We start with a nanobody that lays its CDR3 across a helical face of a SUKH-4 immunity protein, from a toxin-antitoxin system, with support from its other loops and its framework.

The target: MAITNERMAGYEFLRPMRGDGYYPAHLVAKGGDILHALCERIEAEPPRGLEELYVLTHAATEQFNLLAEEFYAADSDIETVARDTIAVDFGYLAGAYGFPDADLEELVEPRDW

The starting design: EVQLVESGGGTVQPGGSLRLSCEVSGTGIIIYIMGWDRQAPGKQRELVATIHREGSTDYADSVKGRFAISRDKDKNTVYLEMNNLKPEDTAVYYCDVFYLDLSRRKFRFSWGQGTQVTVSS

Structure prediction before any mutation:
Amino acid sequence: MAITNERMAGYEFLRPMRGDGYYPAHLVAKGGDILHALCERIEAEPPRGLEELYVLTHAATEQFNLLAEEFYAADSDIETVARDTIAVDFGYLAGAYGFPDADLEELVEPRDW
Amino acid sequence: EVQLVESGGGTVQPGGSLRLSCEVSGTGIIIYIMGWDRQAPGKQRELVATIHREGSTDYADSVKGRFAISRDKDKNTVYLEMNNLKPEDTAVYYCDVFYLDLSRRKFRFSWGQGTQVTVSS
């Protein structure tokens, strides 16, 4: 489903990780798909507040937990640069959908990466 | 707290050019995305262009090929080069920034006060 939010419709997720040979391209693409699907879920059922937003971002974060194991198996990992990149995209997405007060740690609270 | 100072607005004839600049200052922040929005009288604010920390850029369809966004990483300054200006580009242009406030551990959007661009003969 296409995203309609003006800031997110043309947004390329995980840009700093794309084209960097340390990160397998297909795994970066999977990460982008997780974030795109999160935008689709937000647009389909707009959260009424931060608590509902965090339910959705936590679900996406759990998908990143699984993806982190794939990075590790491919002799890569979600290290500091990747951690920051993913967190920034969660934050930007939250702000773009009207949650500029979203807390960095709350957005990705269940992460193990 | 961040402060954004826009400059470079003015009046220009159709087909003319202007360059906007915006200096972002603040302590305890990490800036990730900078950009420009605009709002014409009686219209909704619209996104014009963004530039990411790693240098990639995005543009609204209405300005592609005419506007160019860039930044000076050393000064936290973002620029918007506007060419082939049209009356439809008349608006107040706002600088915006998406950043992490380290002390509060929160992402934030902040906007400047705006600079007027008028395209008229």
């Amino acid at each position: 489903m296409a995203i309609t939010n003006e800031r997110m419709a043309g947004y390329e997720f995980l840009r700093p990780m794309r084209g960097d040979g340390y990160y397998p391209a297909h795994l970066v693409a999977k990460g982008g798909d997780i974030l795109h699907a999160l935008c689709e879920r937000i647009e389909a059922e707009p959260p009424r507040g931060l608590e509902e937003l965090y339910v959705l971002t936590h679900a996406a974060t759990e998908q990143f937990n699984l993806l982190a194991e794939e990075f590790y198996a491919a002799d890569s990992d979600i290290e500091t640069v990747a951690r920051d990149t993913i967190a920034v995209d969660f934050g930007y997405l939250a702000g773009a959908y009207g949650f500029p007060d979203a807390d960095l740690e709350e957005l990705v609270e269940p992460r193990d990466w | 707290e961040v402060q954004l100072v826009e400059s470079g607005g003015g009046t220009v004839q159709p087909g003319g050019s202007l360059r906007l600049s915006c200096e972002v200052s603040g302590t305890g922040i990490i800036i990730y995305i900078m950009g420009w929005d605009r709002q014409a009288p009686g219209k909704q604010r619209e996104l014009v262009a963004t530039i990411h920390r790693e240098g990639s850029t995005d543009y609204a369809d209405s300005v592609k090929g005419r506007f160019a966004i860039s930044r000076d990483k050393d000064k936290n300054t973002v620029y918007l080069e506007m060419n082939n200006l049209k009356p439809e580009d008349t608006a107040v242009y706002y600088c915006d920034v998406f950043y992490l406030d380290l002390s509060r551990r929160k992402f934030r959007f902040s906007w400047g006060q705006g600079t007027q661009v008028t395209v008229s003969s």

Every structure and binding effect here is computed, not measured.

In CDR3, F98, F107 and F109 cover a largely hydrophobic patch around target V88, G91, Y92 and G95. The binder's D37 and D96 form salt bridges with target R7, while CDR2 gathers around target R15.

We begin with H52V, D58Y, F98T and F109E, and predicted binding is far weaker. No reliable pose emerges, so we reason from the old contacts. Both phenylalanines lie against target Y92 and helix glycines, a surface probably ill suited to a small threonine or a charged glutamate.

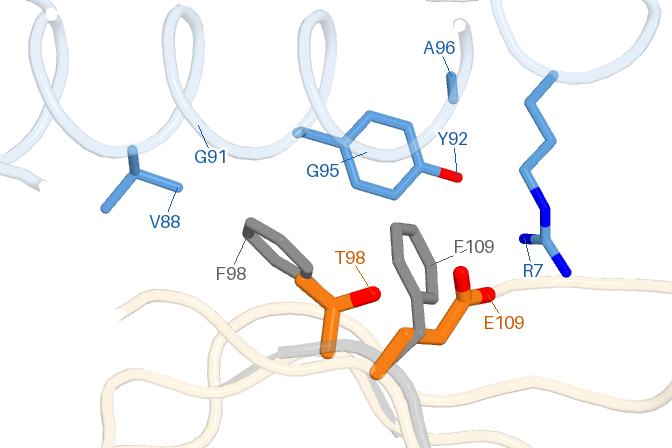
F109E and F98T are overlaid on the earlier pose, old side chains gray and new orange, with target R7, G91, Y92 and G95 in blue. Here and below, any dashes link polar atoms that lie close in one sampled model; the text goes by what most predictions agree on, which may be fewer bonds.

Next, Y32F, D58Y, R105T and F107Y together rank far lower, and the pose is uncertain. They remove the charges that pair with target R15 and E105, and add a hydroxyl to the ring lying against target V88 and L104. Either could be costly.

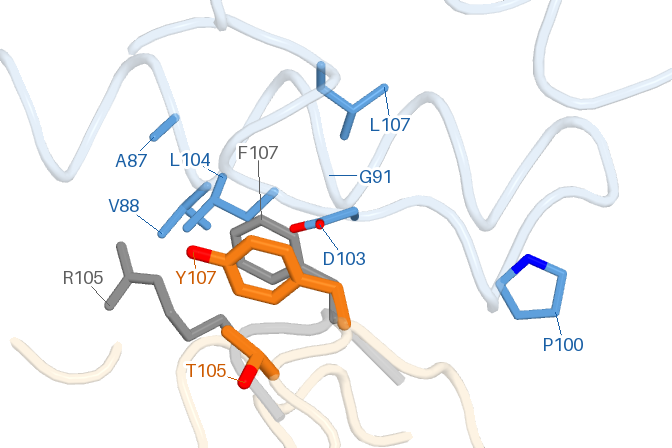
F107Y and R105T appear with target V88, G91 and L104.

Round three, Y32N, R105L and F107L, is computed to be unfavorable. We have no dependable pose, but both rings being replaced touch target V88, and smaller side chains may cover it poorly.

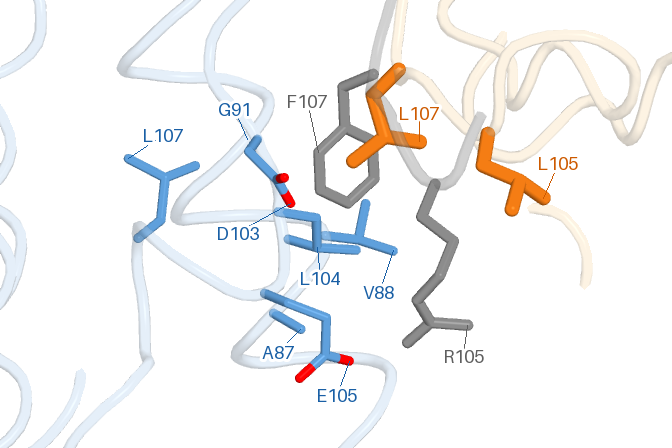
F107L and R105L are shown near target V88, L104 and E105.

With G28D, I33A and R105N, predicted binding is far stronger, and this becomes the working design. In CDR1, position 28 makes no lasting contact either way, while alanine 33 only grazes target Y92, where isoleucine presses on both Y11 and Y92. In CDR3, N105 gives up the salt bridge to target E105 but keeps the backbone hydrogen bond to target L104.

New backbone bonds also join F107 to target A102 and F109 to target P100. Perhaps shedding bulk lets CDR3 settle against that target loop, though we cannot credit any single mutation.

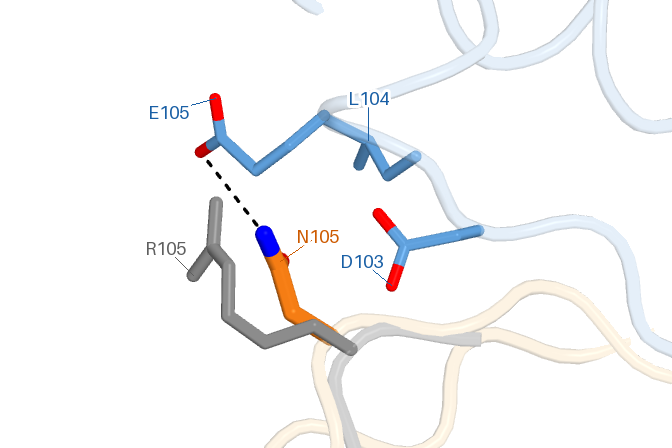
R105N is shown beside target D103, L104 and E105.

On this new background, S56P, F107N and F109D are predicted to impair binding greatly, leaving no clear pose. Proline cannot make serine's hydrogen bond to target R15, and two small polar residues probably leave the hydrophobic patch exposed.

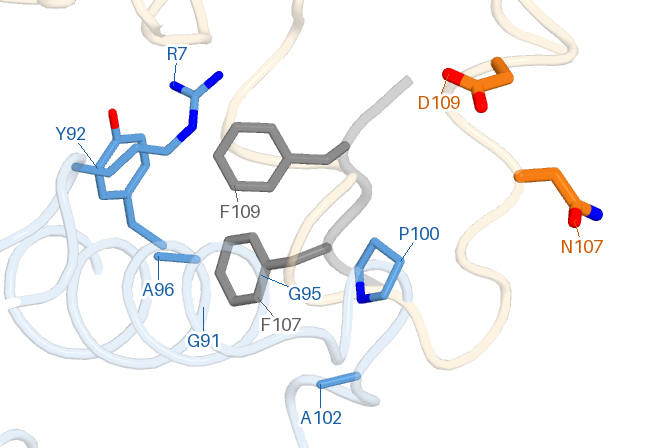
F107N and F109D are overlaid on the earlier pose near target G91, Y92 and G95.

Round six brings Y32L, F98Q, F107Y and R108V, and ranks far lower. Its placement is unresolved. Losing the rings over target V88 and Y92 may matter, as may losing the arginine against target D101.

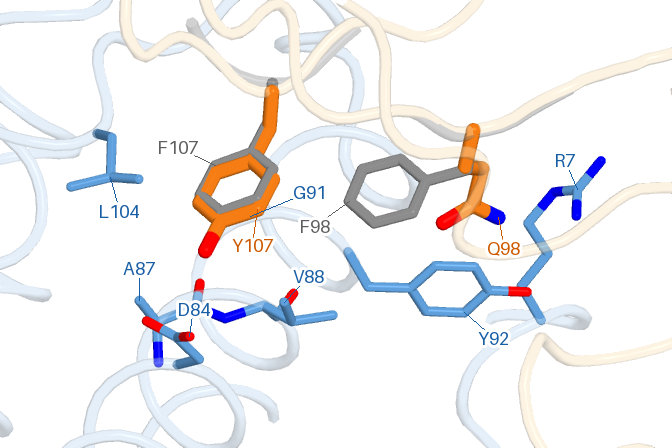
F107Y and F98Q are laid onto the earlier pose by target V88, Y92 and L104.

For Y32S, E54V, D58L and F98P, predicted binding is much weaker, with no settled pose. Both acidic partners of target R15 disappear, and proline may distort CDR3 as well as uncovering target G91 and Y92.

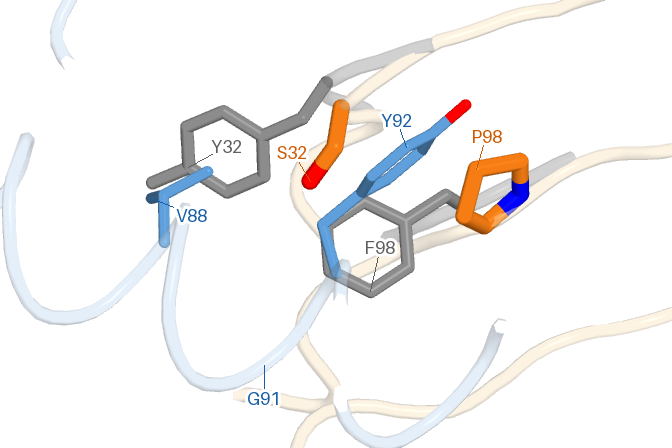
F98P and Y32S are placed on the earlier pose with target V88, G91 and Y92.

Now take A33M, H52Y, D58E and R108E, which are computed to be strongly unfavorable. Methionine reaches target Y11 and Y92, but Y52 loses histidine's contact with target Y11 and its hydrogen bond to target R15. E58 keeps its salt bridge yet approaches target E12, a like charge. F107 also loses its backbone bond to target A102.

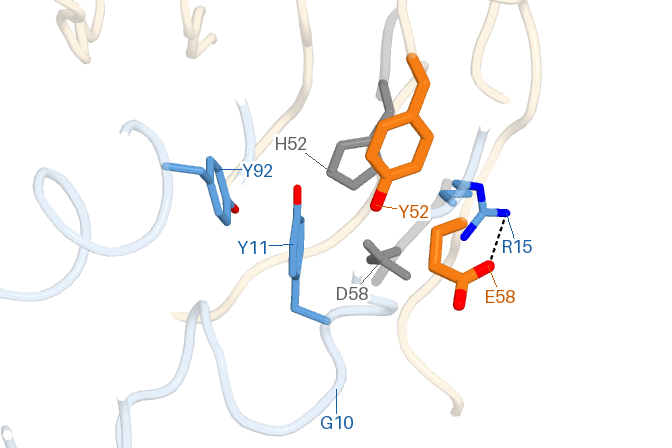
H52Y and D58E appear with target Y11, R15 and Y92.

Round nine combines A33M and H52Y with I29Y and E54D, and ranks far lower. Y29 makes no lasting contact, the shorter D54 lets go of target R15, and the backbone bond to target A102 again disappears. The shared pair may crowd the interface near target Y11.

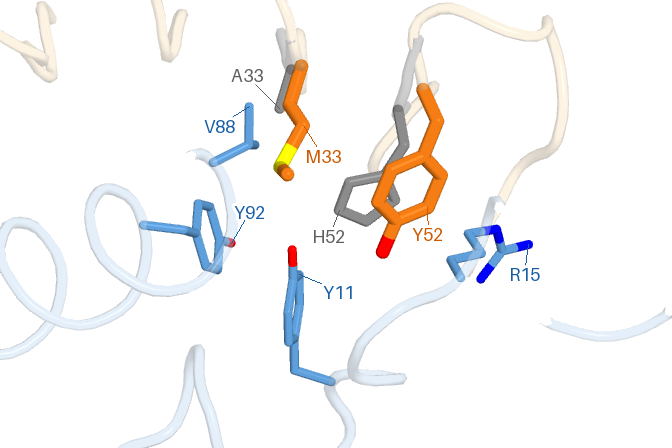
H52Y and A33M are drawn beside target Y11, R15 and Y92.

A33Q, S56N, F98Q and F109A are predicted to impair binding severely. Without a trustworthy pose, a plausible explanation is the loss of both rings on target Y92, since glutamine is polar and alanine tiny.

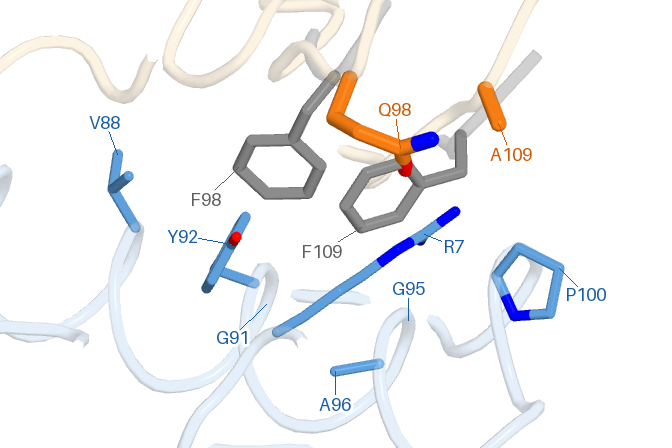
F109A and F98Q appear with target R7, G91, Y92 and G95.

Then come F98W, L100F and F107Y, and predicted binding is far weaker. The pose is uncertain, but all three side chains grow, and the space around target G91 and L104 may be too tight for them.

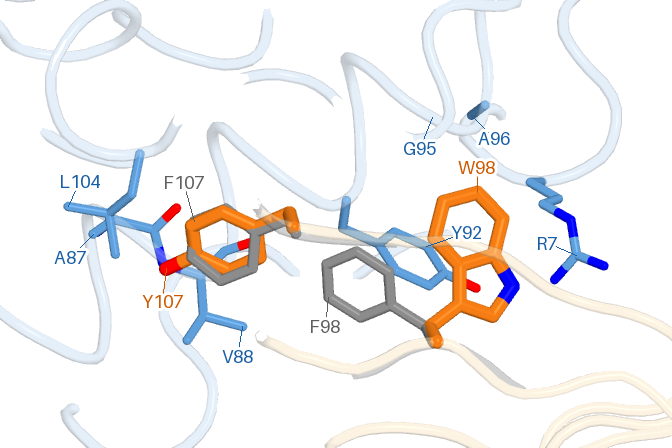
F107Y and F98W are overlaid on the earlier pose near target V88, Y92 and L104.

Round twelve, with E54D, S56A, N105S and F109W, ranks higher and becomes the working design. Tryptophan keeps phenylalanine's contacts with target R7, Y92, G95 and P100, and its broader ring may cover them more fully. S105 retains the backbone bond to target L104.

In CDR2, D54 this time holds the salt bridge to target R15, and A56 rests against that arginine instead of hydrogen bonding to it. H52 gains contact with target Y92, while D58 loses its salt bridge. The gain belongs to the four mutations together.

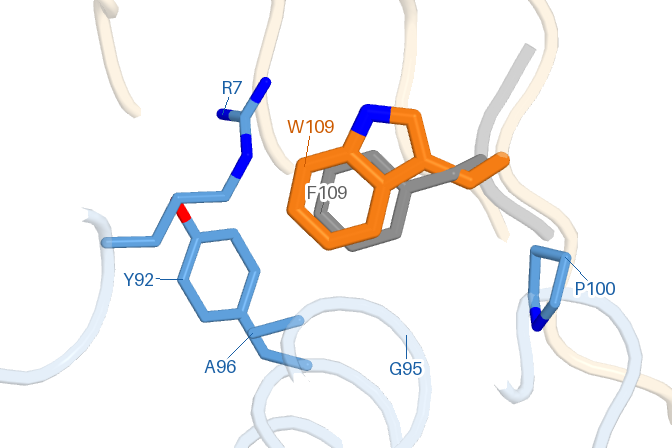
F109W is shown among target R7, Y92, G95 and P100.

From there, D96E, L100I and F107T are computed to be highly unfavorable. E96 still pairs with target R7, but I100 only brushes target L104. Threonine loses the ring's contacts with target A87, V88 and L107, and the backbone bonds to target A102 and P100 vanish, suggesting a loosened CDR3.

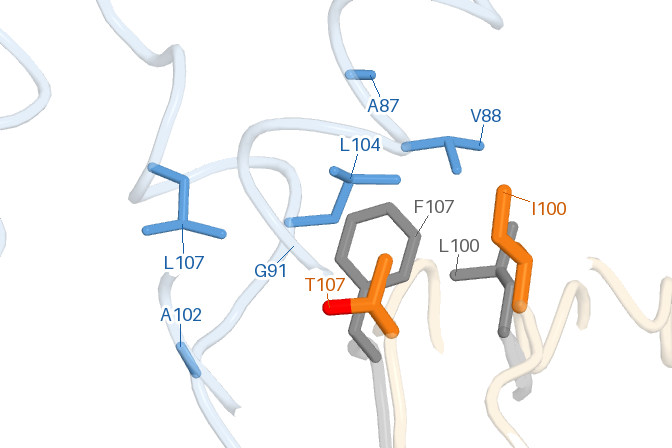
F107T and L100I appear with target A87, V88, L104 and L107.

With Y32F, A56G, D96G and S105N, the design ranks far lower. F32 and N105 preserve the existing contacts, so suspicion falls on the glycines: G96 forfeits the salt bridge to target R7, and G56 scarcely reaches target R15. W109 also parts from target P100.

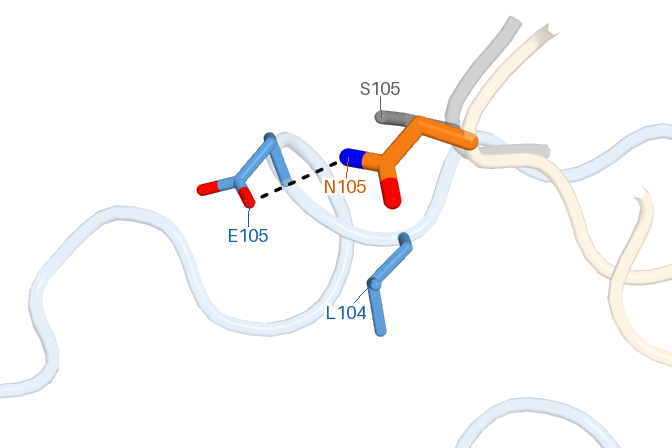
S105N is drawn beside target L104 and E105.

Round fifteen tries D54W, F98I, S105A and R108Y; predicted binding is much weaker, and no firm pose results. Tryptophan cannot balance the charge of target R15, and branched isoleucine may fit over target G91 less well than a flat ring.

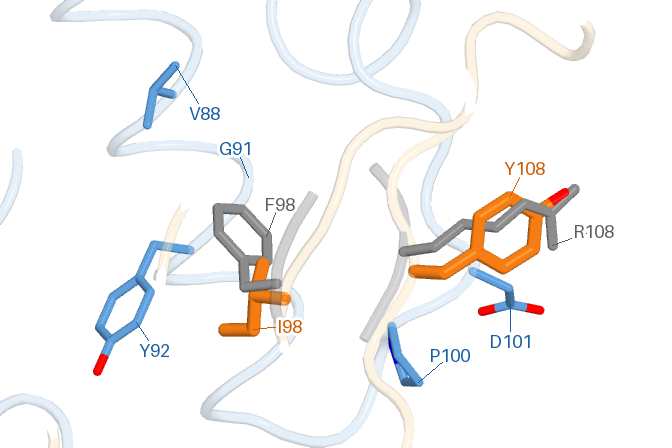
F98I and R108Y appear near target G91, Y92, P100 and D101.

F98H, F107Y and W109V are predicted to impair binding sharply. We cannot place this variant reliably, but each central aromatic becomes more polar or smaller, which probably suits the target's hydrophobic helix poorly.

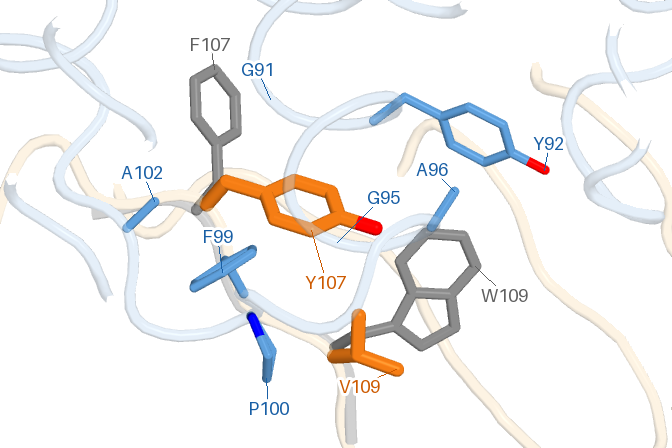
F107Y and W109V are shown with target G91, Y92, G95 and P100.

The combination A33M, L100V, K106R and F107I ranks far lower. R106 gains a salt bridge to target D103, and M33 meets target Y11 and Y92. These apparently cannot offset the losses: V100 leaves target L104, I107 misses target A87, G91 and L107, and the backbone bonds to target A102 and L104 break.

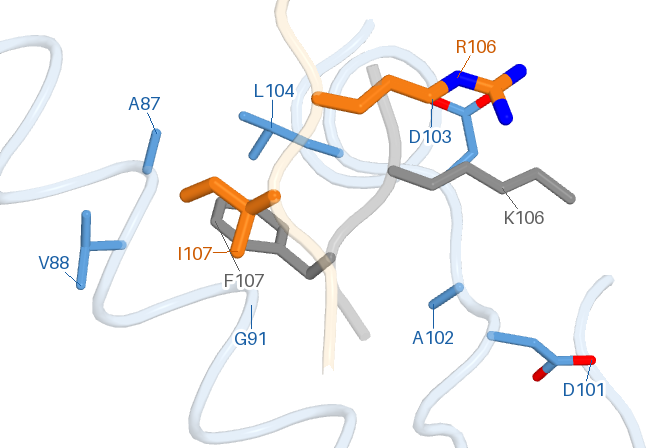
F107I and K106R appear beside target V88, A102, D103 and L104.

Round eighteen, Y32V, A56P, L100I and F107Y, is computed to be very unfavorable. Its pose is unresolved, as in every variant carrying F107Y. The hydroxyl may fit badly between target V88 and L104, although that mutation is never tested alone.

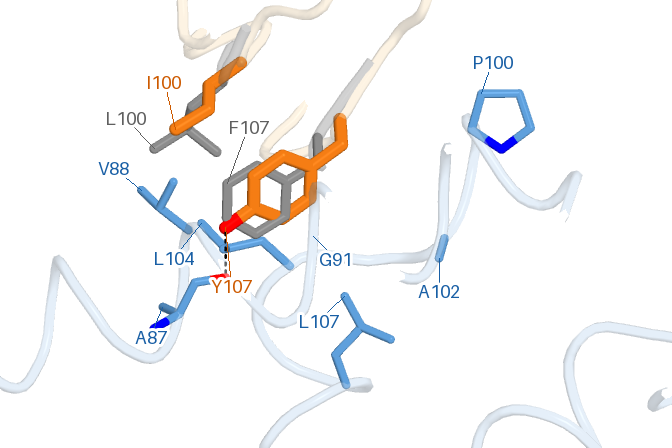
F107Y and L100I are drawn with target V88, G91, L104 and L107.

The best design overall is therefore the one from round twelve. It carries G28D, I33A, E54D, S56A, R105S and F109W, and its predicted binding is far stronger than at the start.

The final design: EVQLVESGGGTVQPGGSLRLSCEVSGTDIIIYAMGWDRQAPGKQRELVATIHRDGATDYADSVKGRFAISRDKDKNTVYLEMNNLKPEDTAVYYCDVFYLDLSRSKFRWSWGQGTQVTVSS

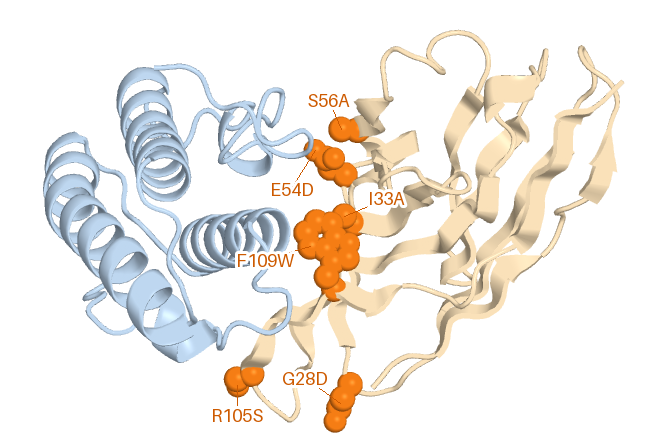
The final complex shows the target in pale blue and the binder in pale orange, with side chains that differ from the start as orange spheres.

So what does this target want? Since mutations always come in groups here, single positions are matters of inference. The predictions favor an aromatic core in CDR3: phenylalanine at 98 and 107, and tryptophan or phenylalanine at 109, lying where target G91 and G95 leave room for flat rings. Y32 and L100 flank that core.

They also favor backbone hydrogen bonds to target P100, A102 and L104, which come together in designs with alanine at 33 and a small polar residue at 105. Acids at 37 and 96 answer target R7, an acid at 54 answers target R15, and histidine at 52 fits against target Y11.

What they disfavor is shrinking the core rings or making them polar, adding bulk at 33 and 52, stripping the target's arginines of their acidic partners, and trading CDR3's close fit for a salt bridge at the edge.